Scientist: The target is a bacterial SnoaL-like domain-containing protein, possibly just one domain of it: MKIELPEPLASYLAAEKITDTEVLERCFAKDATVRDEGQTYKGLEAIKSWKQASQAKYQYSIEPLSSSQEGQTVTLLARLTGNFPGSPVELSYTVVLVDDKIASLEIR

The starting design is an 84-residue minibinder: SRERMAEALEEAKRLYREALRYGREDPELGARYVREALRILRETFHDRLAYYAAKNLERQRDYEESKRKLEEFLRWAEEKVRAQ

Predicted starting complex, target first:
Amino acid sequence: MKIELPEPLASYLAAEKITDTEVLERCFAKDATVRDEGQTYKGLEAIKSWKQASQAKYQYSIEPLSSSQEGQTVTLLARLTGNFPGSPVELSYTVVLVDDKIASLEIR
Amino acid sequence: SRERMAEALEEAKRLYREALRYGREDPELGARYVREALRILRETFHDRLAYYAAKNLERQRDYEESKRKLEEFLRWAEEKVRAQ
């Protein structure tokens, strides 16, 4: 069973170890936001720092479990498996797309 | 702070010992001790993936499985405090 995802989200997930800032710049709108653990990161600079902090600590993979799209909003349930305590974990991503870029991403 | 993390780790260890003491004969009580320990660790250590994993495990009602996972978190927390 394949989970179909819009290109910027598929590209973002495929680049689990982002060391090339160009990938994030191609996937996220310039003024995009990420909401994670009750914190908001606005703009590419903050989003890069947020992603690098996560990747520096753990090796993990992301498996899409289900997705749906209504208008420009994609809801994704994914399983993360890795070397963090309590792995695996299931996370919900809510993504708003604008002009084929991620305008906002919320992780729950 | 390192001090706050160390205090939380010691409290989580105390709750873990209570879970061991009571959980065999009263798994529901044991699981409550385990959930409280997990909550303290996730609220104090603020590690993104560990936070979400702990939240997922707090919904676990199986005492033995949740206890084993708490042991994993305690080892992780000890490493975090030591690395400070």

How does it sit on the target?

Colleague: It has no reliable placement. All the structures and binding outcomes we discuss are computed, not measured.

Scientist: Round 1 changes leucine 49 to methionine in the binder's third helix, with no dependable contacts to go on. Does that compromise predicted binding?

Colleague: No, it's an improvement, and this becomes the working design. The binder now takes a definite position, with Met49 against the target's Tyr58, Leu80 and Phe84. Flexible, unbranched methionine may fit that hydrophobic patch better than leucine.

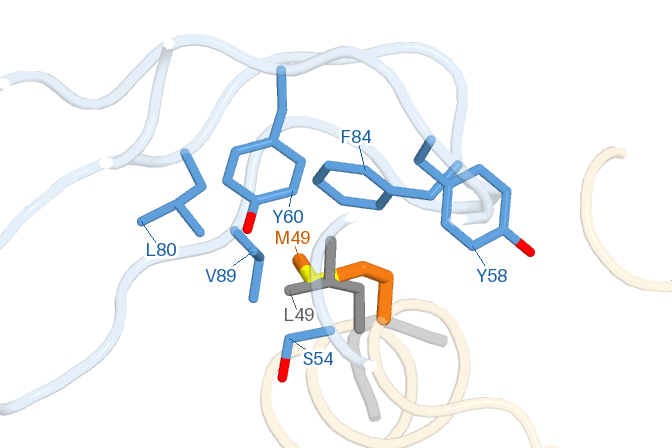
Leucine 49 to methionine, with the old side chain gray, the new one orange, and target residues including Tyr58, Leu80 and Phe84 blue. In every panel, a dashed line is a polar contact in that particular model; the text follows the consensus of the predictions, so the two can differ.

Scientist: Round 2 changes tyrosine 52 to arginine in the same helix. The tyrosine hydrogen-bonds to the target's Asp36 and Glu37 backbone, and touches Glu37, Leu91, Ile107 and Arg108. Is the mutation predicted to be affinity-enhancing, affinity-reducing or neutral?

Colleague: About neutral, so Tyr52 stays. Arginine forms a salt bridge with Asp36 and still touches Glu37 and Leu91, but loses Ile107 and Arg108. The charge pairing may just offset the lost packing.

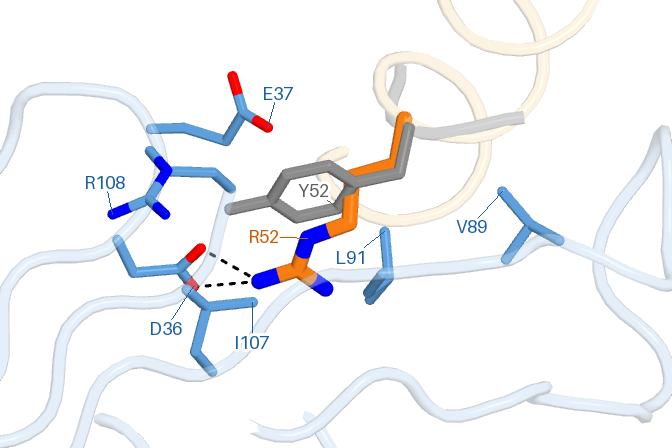
Tyrosine 52 to arginine, beside target Asp36, Glu37, Leu91, Ile107 and Arg108.

Scientist: Round 3 changes aspartate 47 to methionine and tyrosine 51 to arginine. Asp47, in a binder loop, makes a salt bridge with target Lys57 and a hydrogen bond to Tyr58. Tyr51, in helix 3, rests against target Glu37. Does the variant lose or gain predicted affinity?

Colleague: It loses affinity, has no reliable placement, and is dropped. Removing the aspartate's polar contacts is a plausible cause, though this round cannot separate the mutations.

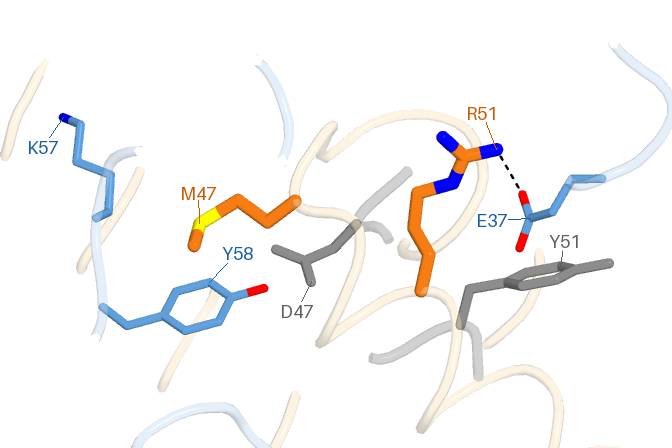
Aspartate 47 to methionine and tyrosine 51 to arginine, with target Glu37, Lys57 and Tyr58.

Scientist: Round 4 combines methionine 5 to tryptophan, methionine 49 to phenylalanine and asparagine 56 to arginine. Met5, in helix 1, has no consistent target contact, and Met49 occupies the hydrophobic patch. Asn56, in helix 3, touches target Val89 and Glu90, hydrogen-bonding to the latter's backbone. Is modelled binding weaker or stronger?

Colleague: Neither, so the working design stands. Trp5 makes no lasting contact, Phe49 keeps the patch and adds target Tyr60, and Arg56 bonds to the target backbone at Glu90 and Arg108. Binder Ala53 and Lys69 lose contacts, so gains and losses may cancel.

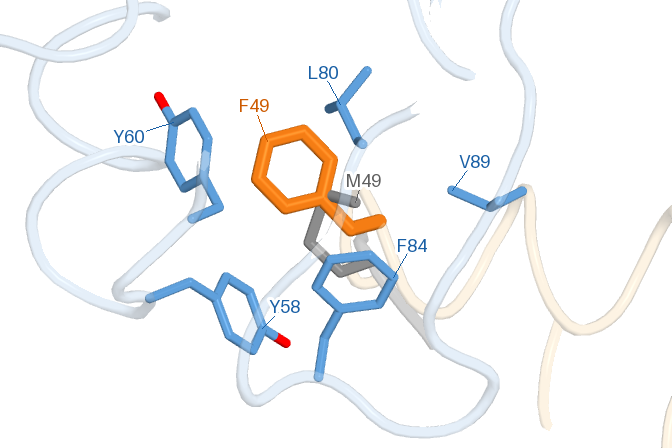
Methionine 49 to phenylalanine, among target Tyr58, Tyr60, Leu80 and Phe84.

Scientist: Round 5 changes aspartate 47 to glutamate, alanine 53 to histidine and asparagine 56 to lysine. Asp47 and Asn56 have the contacts we described, and Ala53, in helix 3, lies against target Phe84, Gly86 and Val89. Is binding expected to suffer?

Colleague: Yes, severely, and the binder's position becomes uncertain. Histidine may be too bulky for alanine's space, but the other mutations could contribute.

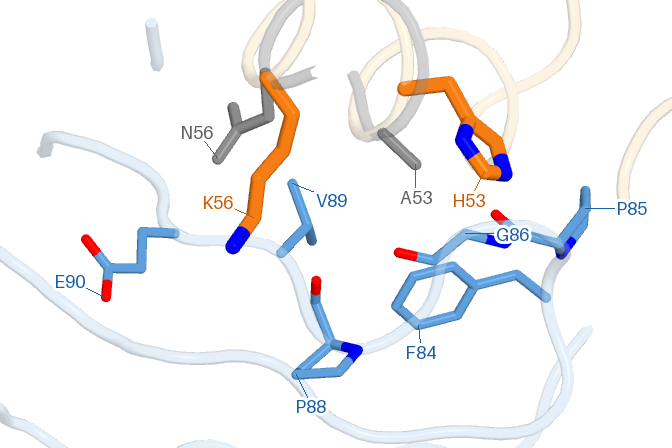
Alanine 53 to histidine and asparagine 56 to lysine, overlaid on the earlier pose near target Phe84, Gly86, Val89 and Glu90.

Scientist: Round 6 changes only asparagine 56 to tyrosine, opposite the target strand carrying Val89 and Glu90. How would you classify its predicted effect?

Colleague: Affinity-enhancing, and Tyr56 joins Met49 in the working design. It gives up the backbone hydrogen bond but touches both strand residues, while Met49 now reaches target Tyr60. A broad ring probably covers this strand better than a small amide.

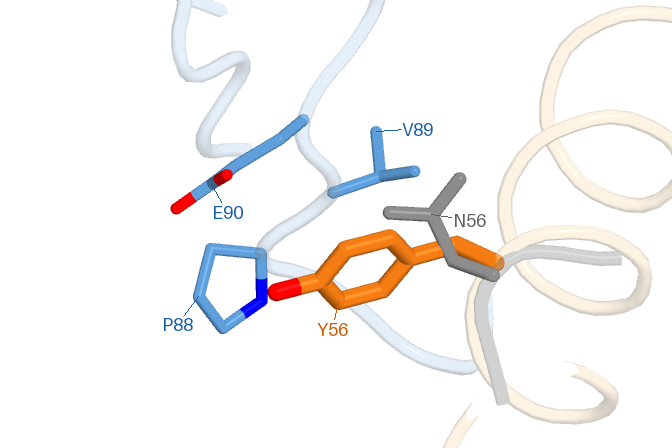
Asparagine 56 to tyrosine, beside target Pro88, Val89 and Glu90.

Scientist: Round 7 alters helix 4: lysine 69 to asparagine, phenylalanine 73 to valine and tryptophan 76 to methionine. Lys69 hydrogen-bonds to the backbone of target Ser87, Phe73 covers target Pro85 and Gly86, and Trp76 touches Pro85 and hydrogen-bonds to target Tyr58. Is computed affinity lost or gained?

Colleague: Much is lost, and no dependable pose remains. The smaller side chains probably cover the target's Pro85 loop poorly, though none can be blamed individually.

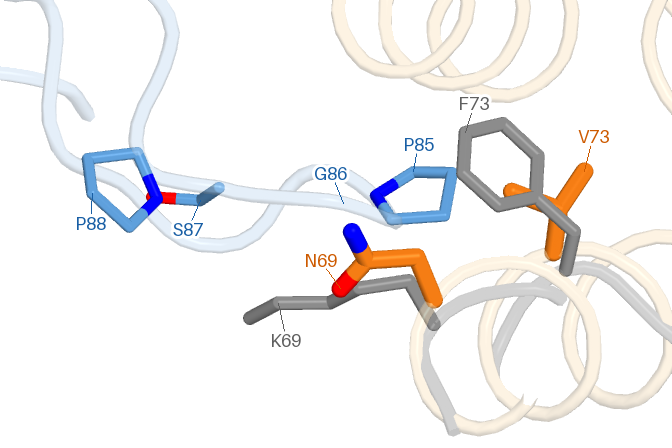
Lysine 69 to asparagine and phenylalanine 73 to valine, overlaid on the earlier pose beside target Pro85, Gly86 and Ser87.

Scientist: Round 8 changes aspartate 47 to glutamine, tyrosine 56 to tryptophan and tryptophan 76 to tyrosine. On the target, the first touches Lys57 and Tyr58, the second Val89 and Glu90, and the third Tyr58 and Pro85. Weaker or stronger in the prediction?

Colleague: Far weaker, with no settled placement. Glutamine cannot form the salt bridge, and exchanging aromatics alters their shape and hydrogen-bond geometry. Any of these could matter.

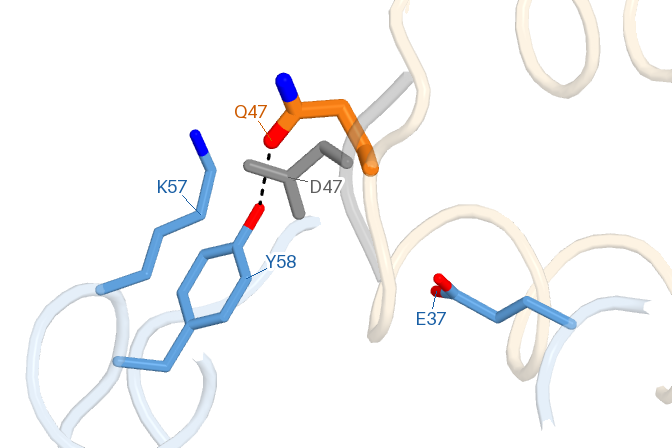
Aspartate 47 to glutamine, with target Glu37, Lys57 and Tyr58.

Scientist: Round 9 changes arginine 48 to glutamine, methionine 49 to arginine and lysine 80 to methionine. Arg48, in helix 3, forms a salt bridge with target Asp36 and touches Glu37 and Ser54. Met49 sits in its patch, and Lys80, in helix 4, is near the like charge of target Lys57. Does this compromise predicted binding?

Colleague: Yes, greatly, and the pose is unresolved. Losing a salt bridge and putting charge into a hydrophobic patch probably outweigh any relief of repulsion.

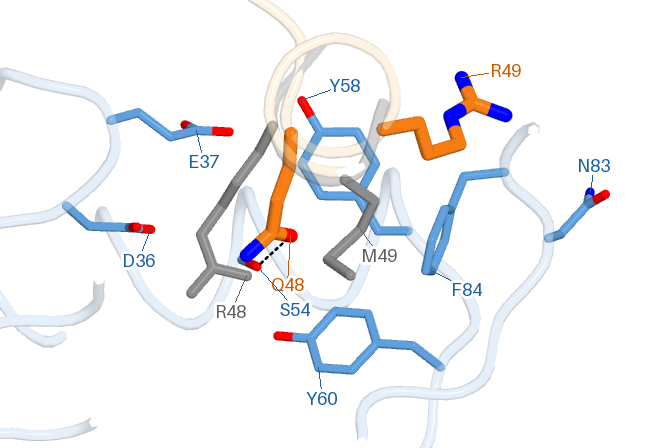
Arginine 48 to glutamine and methionine 49 to arginine, near target Asp36, Glu37, Tyr58 and Phe84.

Scientist: Round 10 changes tyrosine 56 to aspartate, replacing the ring on target Val89 and Glu90. Is that expected to enhance affinity, reduce it or leave it alone?

Colleague: Reduce it, so tyrosine stays. Asp56 touches only Val89, and the binder's Met49 and Lys69 lose target Tyr60 and Ser87, respectively. Aspartate offers less surface and may be repelled by Glu90.

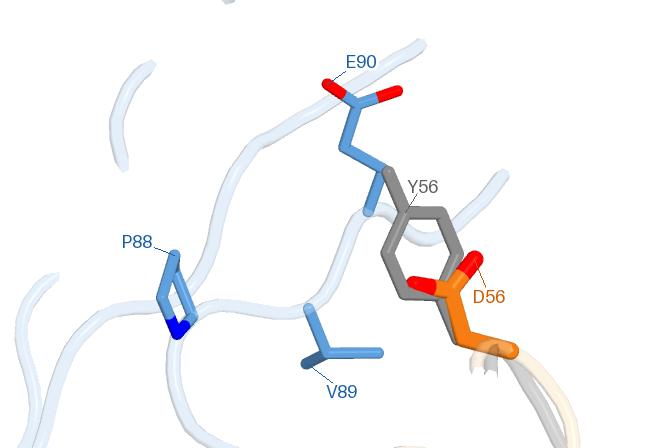
Tyrosine 56 to aspartate, beside target Pro88, Val89 and Glu90.

Scientist: Round 11 changes tyrosine 51 to leucine, where the binder rests on target Glu37. Does predicted affinity fall or rise?

Colleague: It falls sharply. Leucine still touches Glu37, binder Lys55 gains a salt bridge to it, and binder Arg48 stops packing against target Asp36. These modest shifts don't explain so large a loss.

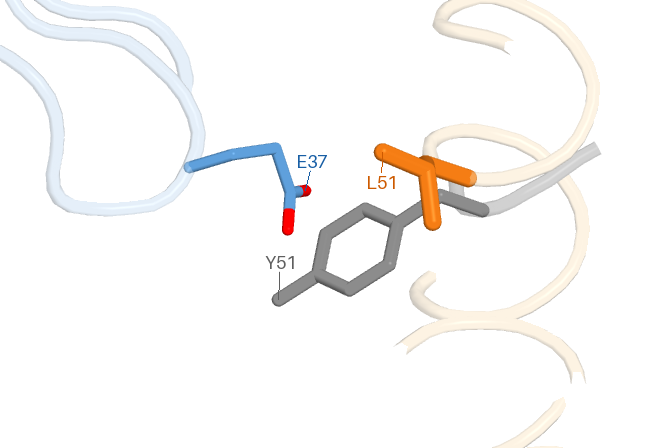
Tyrosine 51 to leucine, beside target Glu37.

Scientist: Round 12 changes phenylalanine 73 to alanine, over target Pro85 and Gly86. Is computed binding weaker or stronger?

Colleague: Much weaker, and the binder can no longer be placed reliably. This single mutation isolates Phe73. Glycine has no side chain, so the loop presumably offers exposed backbone that a flat ring can cover and a methyl group cannot.

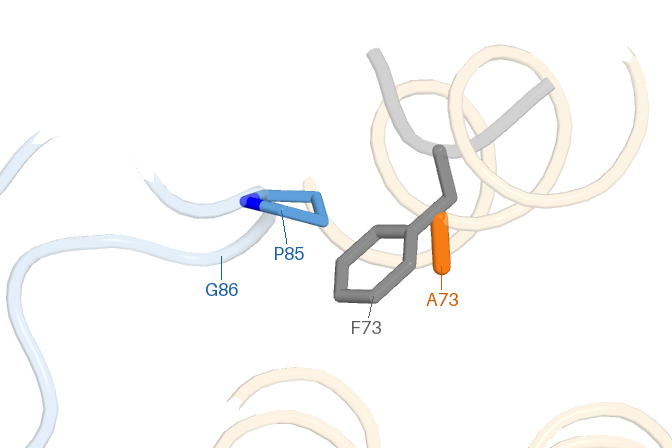
Phenylalanine 73 to alanine, with target Pro85 and Gly86.

Scientist: Round 13 pairs tyrosine 56 to leucine with phenylalanine 73 to glutamate. Those rings lie on the target's Val89 strand and Pro85 loop, respectively. Is modelled binding compromised?

Colleague: Yes, heavily, with no clear pose. That fits a need for Phe73, although leucine's share of the loss is unknown.

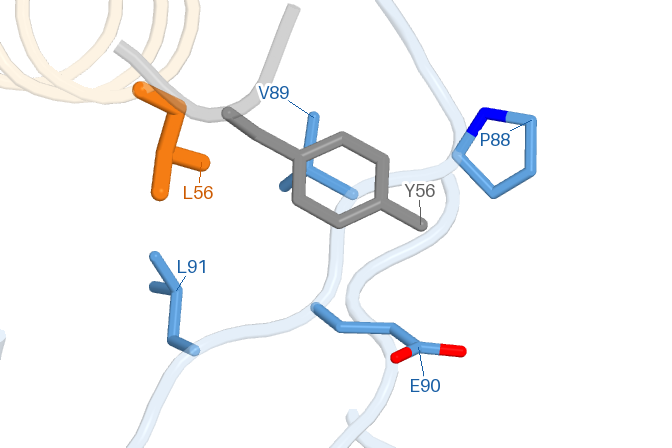
Tyrosine 56 to leucine, near target Val89, Glu90 and Leu91.

Scientist: Round 14 changes lysine 13 to arginine and tyrosine 51 to arginine. Lys13, in helix 1, has no regular target partner, while Tyr51 touches target Glu37. How does the prediction classify this variant?

Colleague: Affinity-enhancing, and both mutations enter the working design. Arg51 keeps the Glu37 contact and adds a salt bridge, and binder Lys55 pairs with Glu37 too. Arg13 has no consistent contact, so charge pairing at 51 is the likelier cause, though it isn't isolated. This also suggests that losing Asp47 was the trouble in round 3.

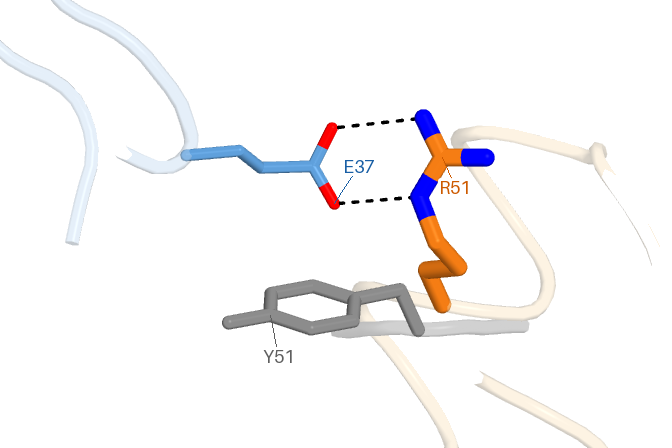
Tyrosine 51 to arginine, beside target Glu37.

Scientist: Round 15 changes glutamate 72 to histidine and phenylalanine 73 to tyrosine. In helix 4, Glu72 hydrogen-bonds to the backbone of target Gly86, and Phe73 covers the same loop. Is affinity predicted to be lost or gained?

Colleague: Lost, by a wide margin, along with any trustworthy placement. Histidine may fail to replace the hydrogen bond, or tyrosine's hydroxyl may not fit against the loop.

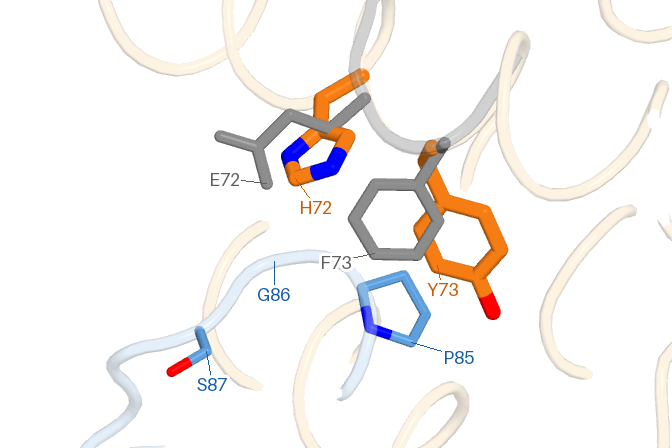
Glutamate 72 to histidine and phenylalanine 73 to tyrosine, with target Pro85, Gly86 and Ser87.

Scientist: Round 16 changes glutamate 7 to arginine, arginine 48 to lysine and tyrosine 56 to phenylalanine. Glu7, in helix 1, has no stable target contact. Arg48 now pairs with target Asp36 and lies against Trp50, bonding to its backbone. Tyr56 covers target Val89 and Glu90. Weaker or stronger, as modelled?

Colleague: Weaker, so the working design stands. Lys48 keeps the salt bridge but trades Trp50 for target Ser54, and Phe56 keeps both strand contacts. Binder Arg51 stops packing against target Glu37. These contacts don't single out a cause.

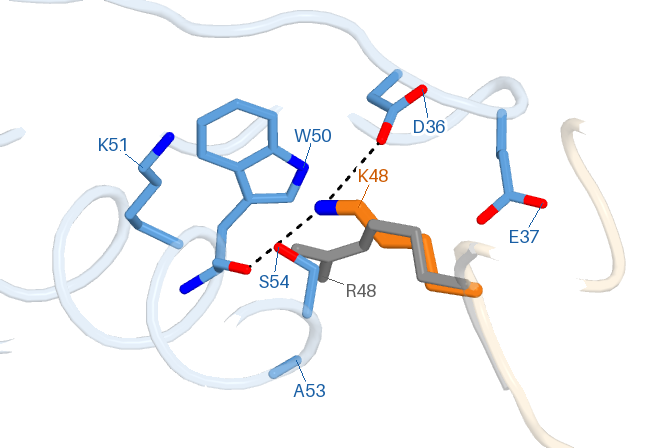
Arginine 48 to lysine, among target Asp36, Glu37, Trp50 and Ser54.

Scientist: Round 17 changes glutamate 72 to leucine and tryptophan 76 to valine. Glu72 bonds to target Gly86, and Trp76 contacts target Tyr58 and Pro85. Does this compromise expected binding?

Colleague: Yes, substantially, leaving no definite pose. Neither new side chain can hydrogen-bond, and valine is much smaller than tryptophan, so helix 4 probably loses some of its hold.

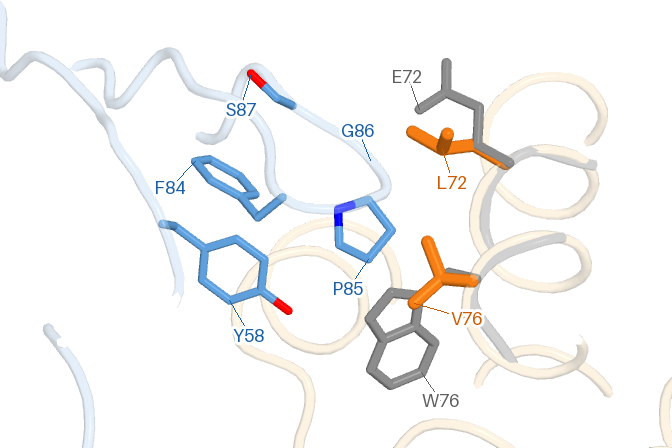
Tryptophan 76 to valine and glutamate 72 to leucine, overlaid on the earlier pose near target Tyr58, Pro85 and Gly86.

Scientist: Round 18 changes arginine 48 to lysine, tyrosine 56 to phenylalanine and glutamate 65 to tyrosine. Arg48 meets target Asp36 and Trp50, Tyr56 covers the strand, and Glu65, in helix 4, has no persistent contact. Enhancing, reducing or neutral for predicted affinity?

Colleague: Enhancing, and all three are kept. Lys48 pairs with target Asp36, touches Glu37 and hydrogen-bonds to Ser54. Phe56 stays on the strand, and Tyr65 only grazes target Ser87 and Pro88. Binder Tyr52 gains a hydrogen bond to the backbone of target Ile107, though some packing is lost elsewhere. Round 16 shares two of these mutations, so the difference lies in adding Tyr65, keeping Glu7, or both. Their own contacts hardly explain it.

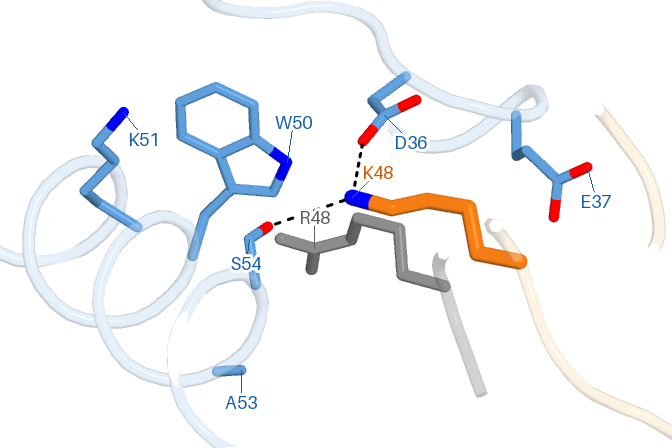
Arginine 48 to lysine, with target Asp36, Glu37, Trp50 and Ser54.

Scientist: Which design is best overall?

Colleague: The one from round 18, predicted to bind far better than the start. It carries Arg13, Lys48, Met49, Arg51, Phe56 and Tyr65: SRERMAEALEEARRLYREALRYGREDPELGARYVREALRILRETFHDKMARYAAKFLERQRDYEYSKRKLEEFLRWAEEKVRAQ

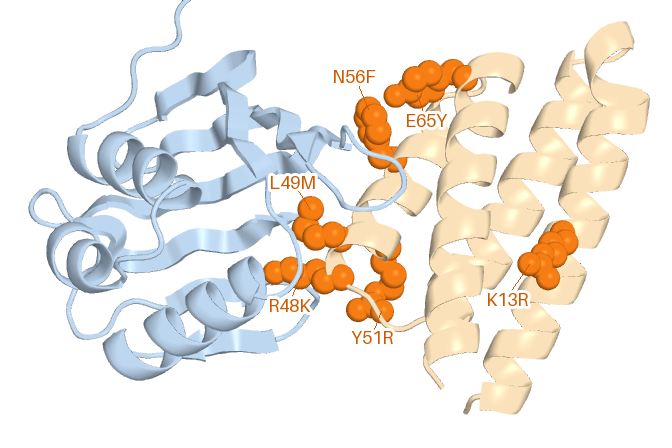
The whole final complex, with the target pale blue, the binder pale orange, and side chains that differ from the start as orange spheres.

Scientist: What does this target want from a binder?

Colleague: The predictions favor hydrophobic packing from helices 3 and 4, bordered by complementary charges. Methionine at 49 suits the target's Tyr58 and Phe84 patch, where phenylalanine also seems tolerated. Tyrosine or phenylalanine at 56 covers target Val89 and Glu90, and Tyr52 spans target Asp36 and Leu91. The target's Pro85 loop favors Phe73 most clearly. Binder Lys69, Glu72, Trp76 and the small Ala53 also meet that loop, though they are changed only in combinations.

For charge, the predictions favor aspartate at 47 facing target Lys57, lysine or arginine at 48 facing target Asp36, and arginine at 51 facing target Glu37. They disfavor leucine at 49 or 51, aspartate at 56 and shrinking Phe73. Less certainly, they argue against charge at 49, bulk at 53, and removing the hydrogen bonds from 47, 72 and 76.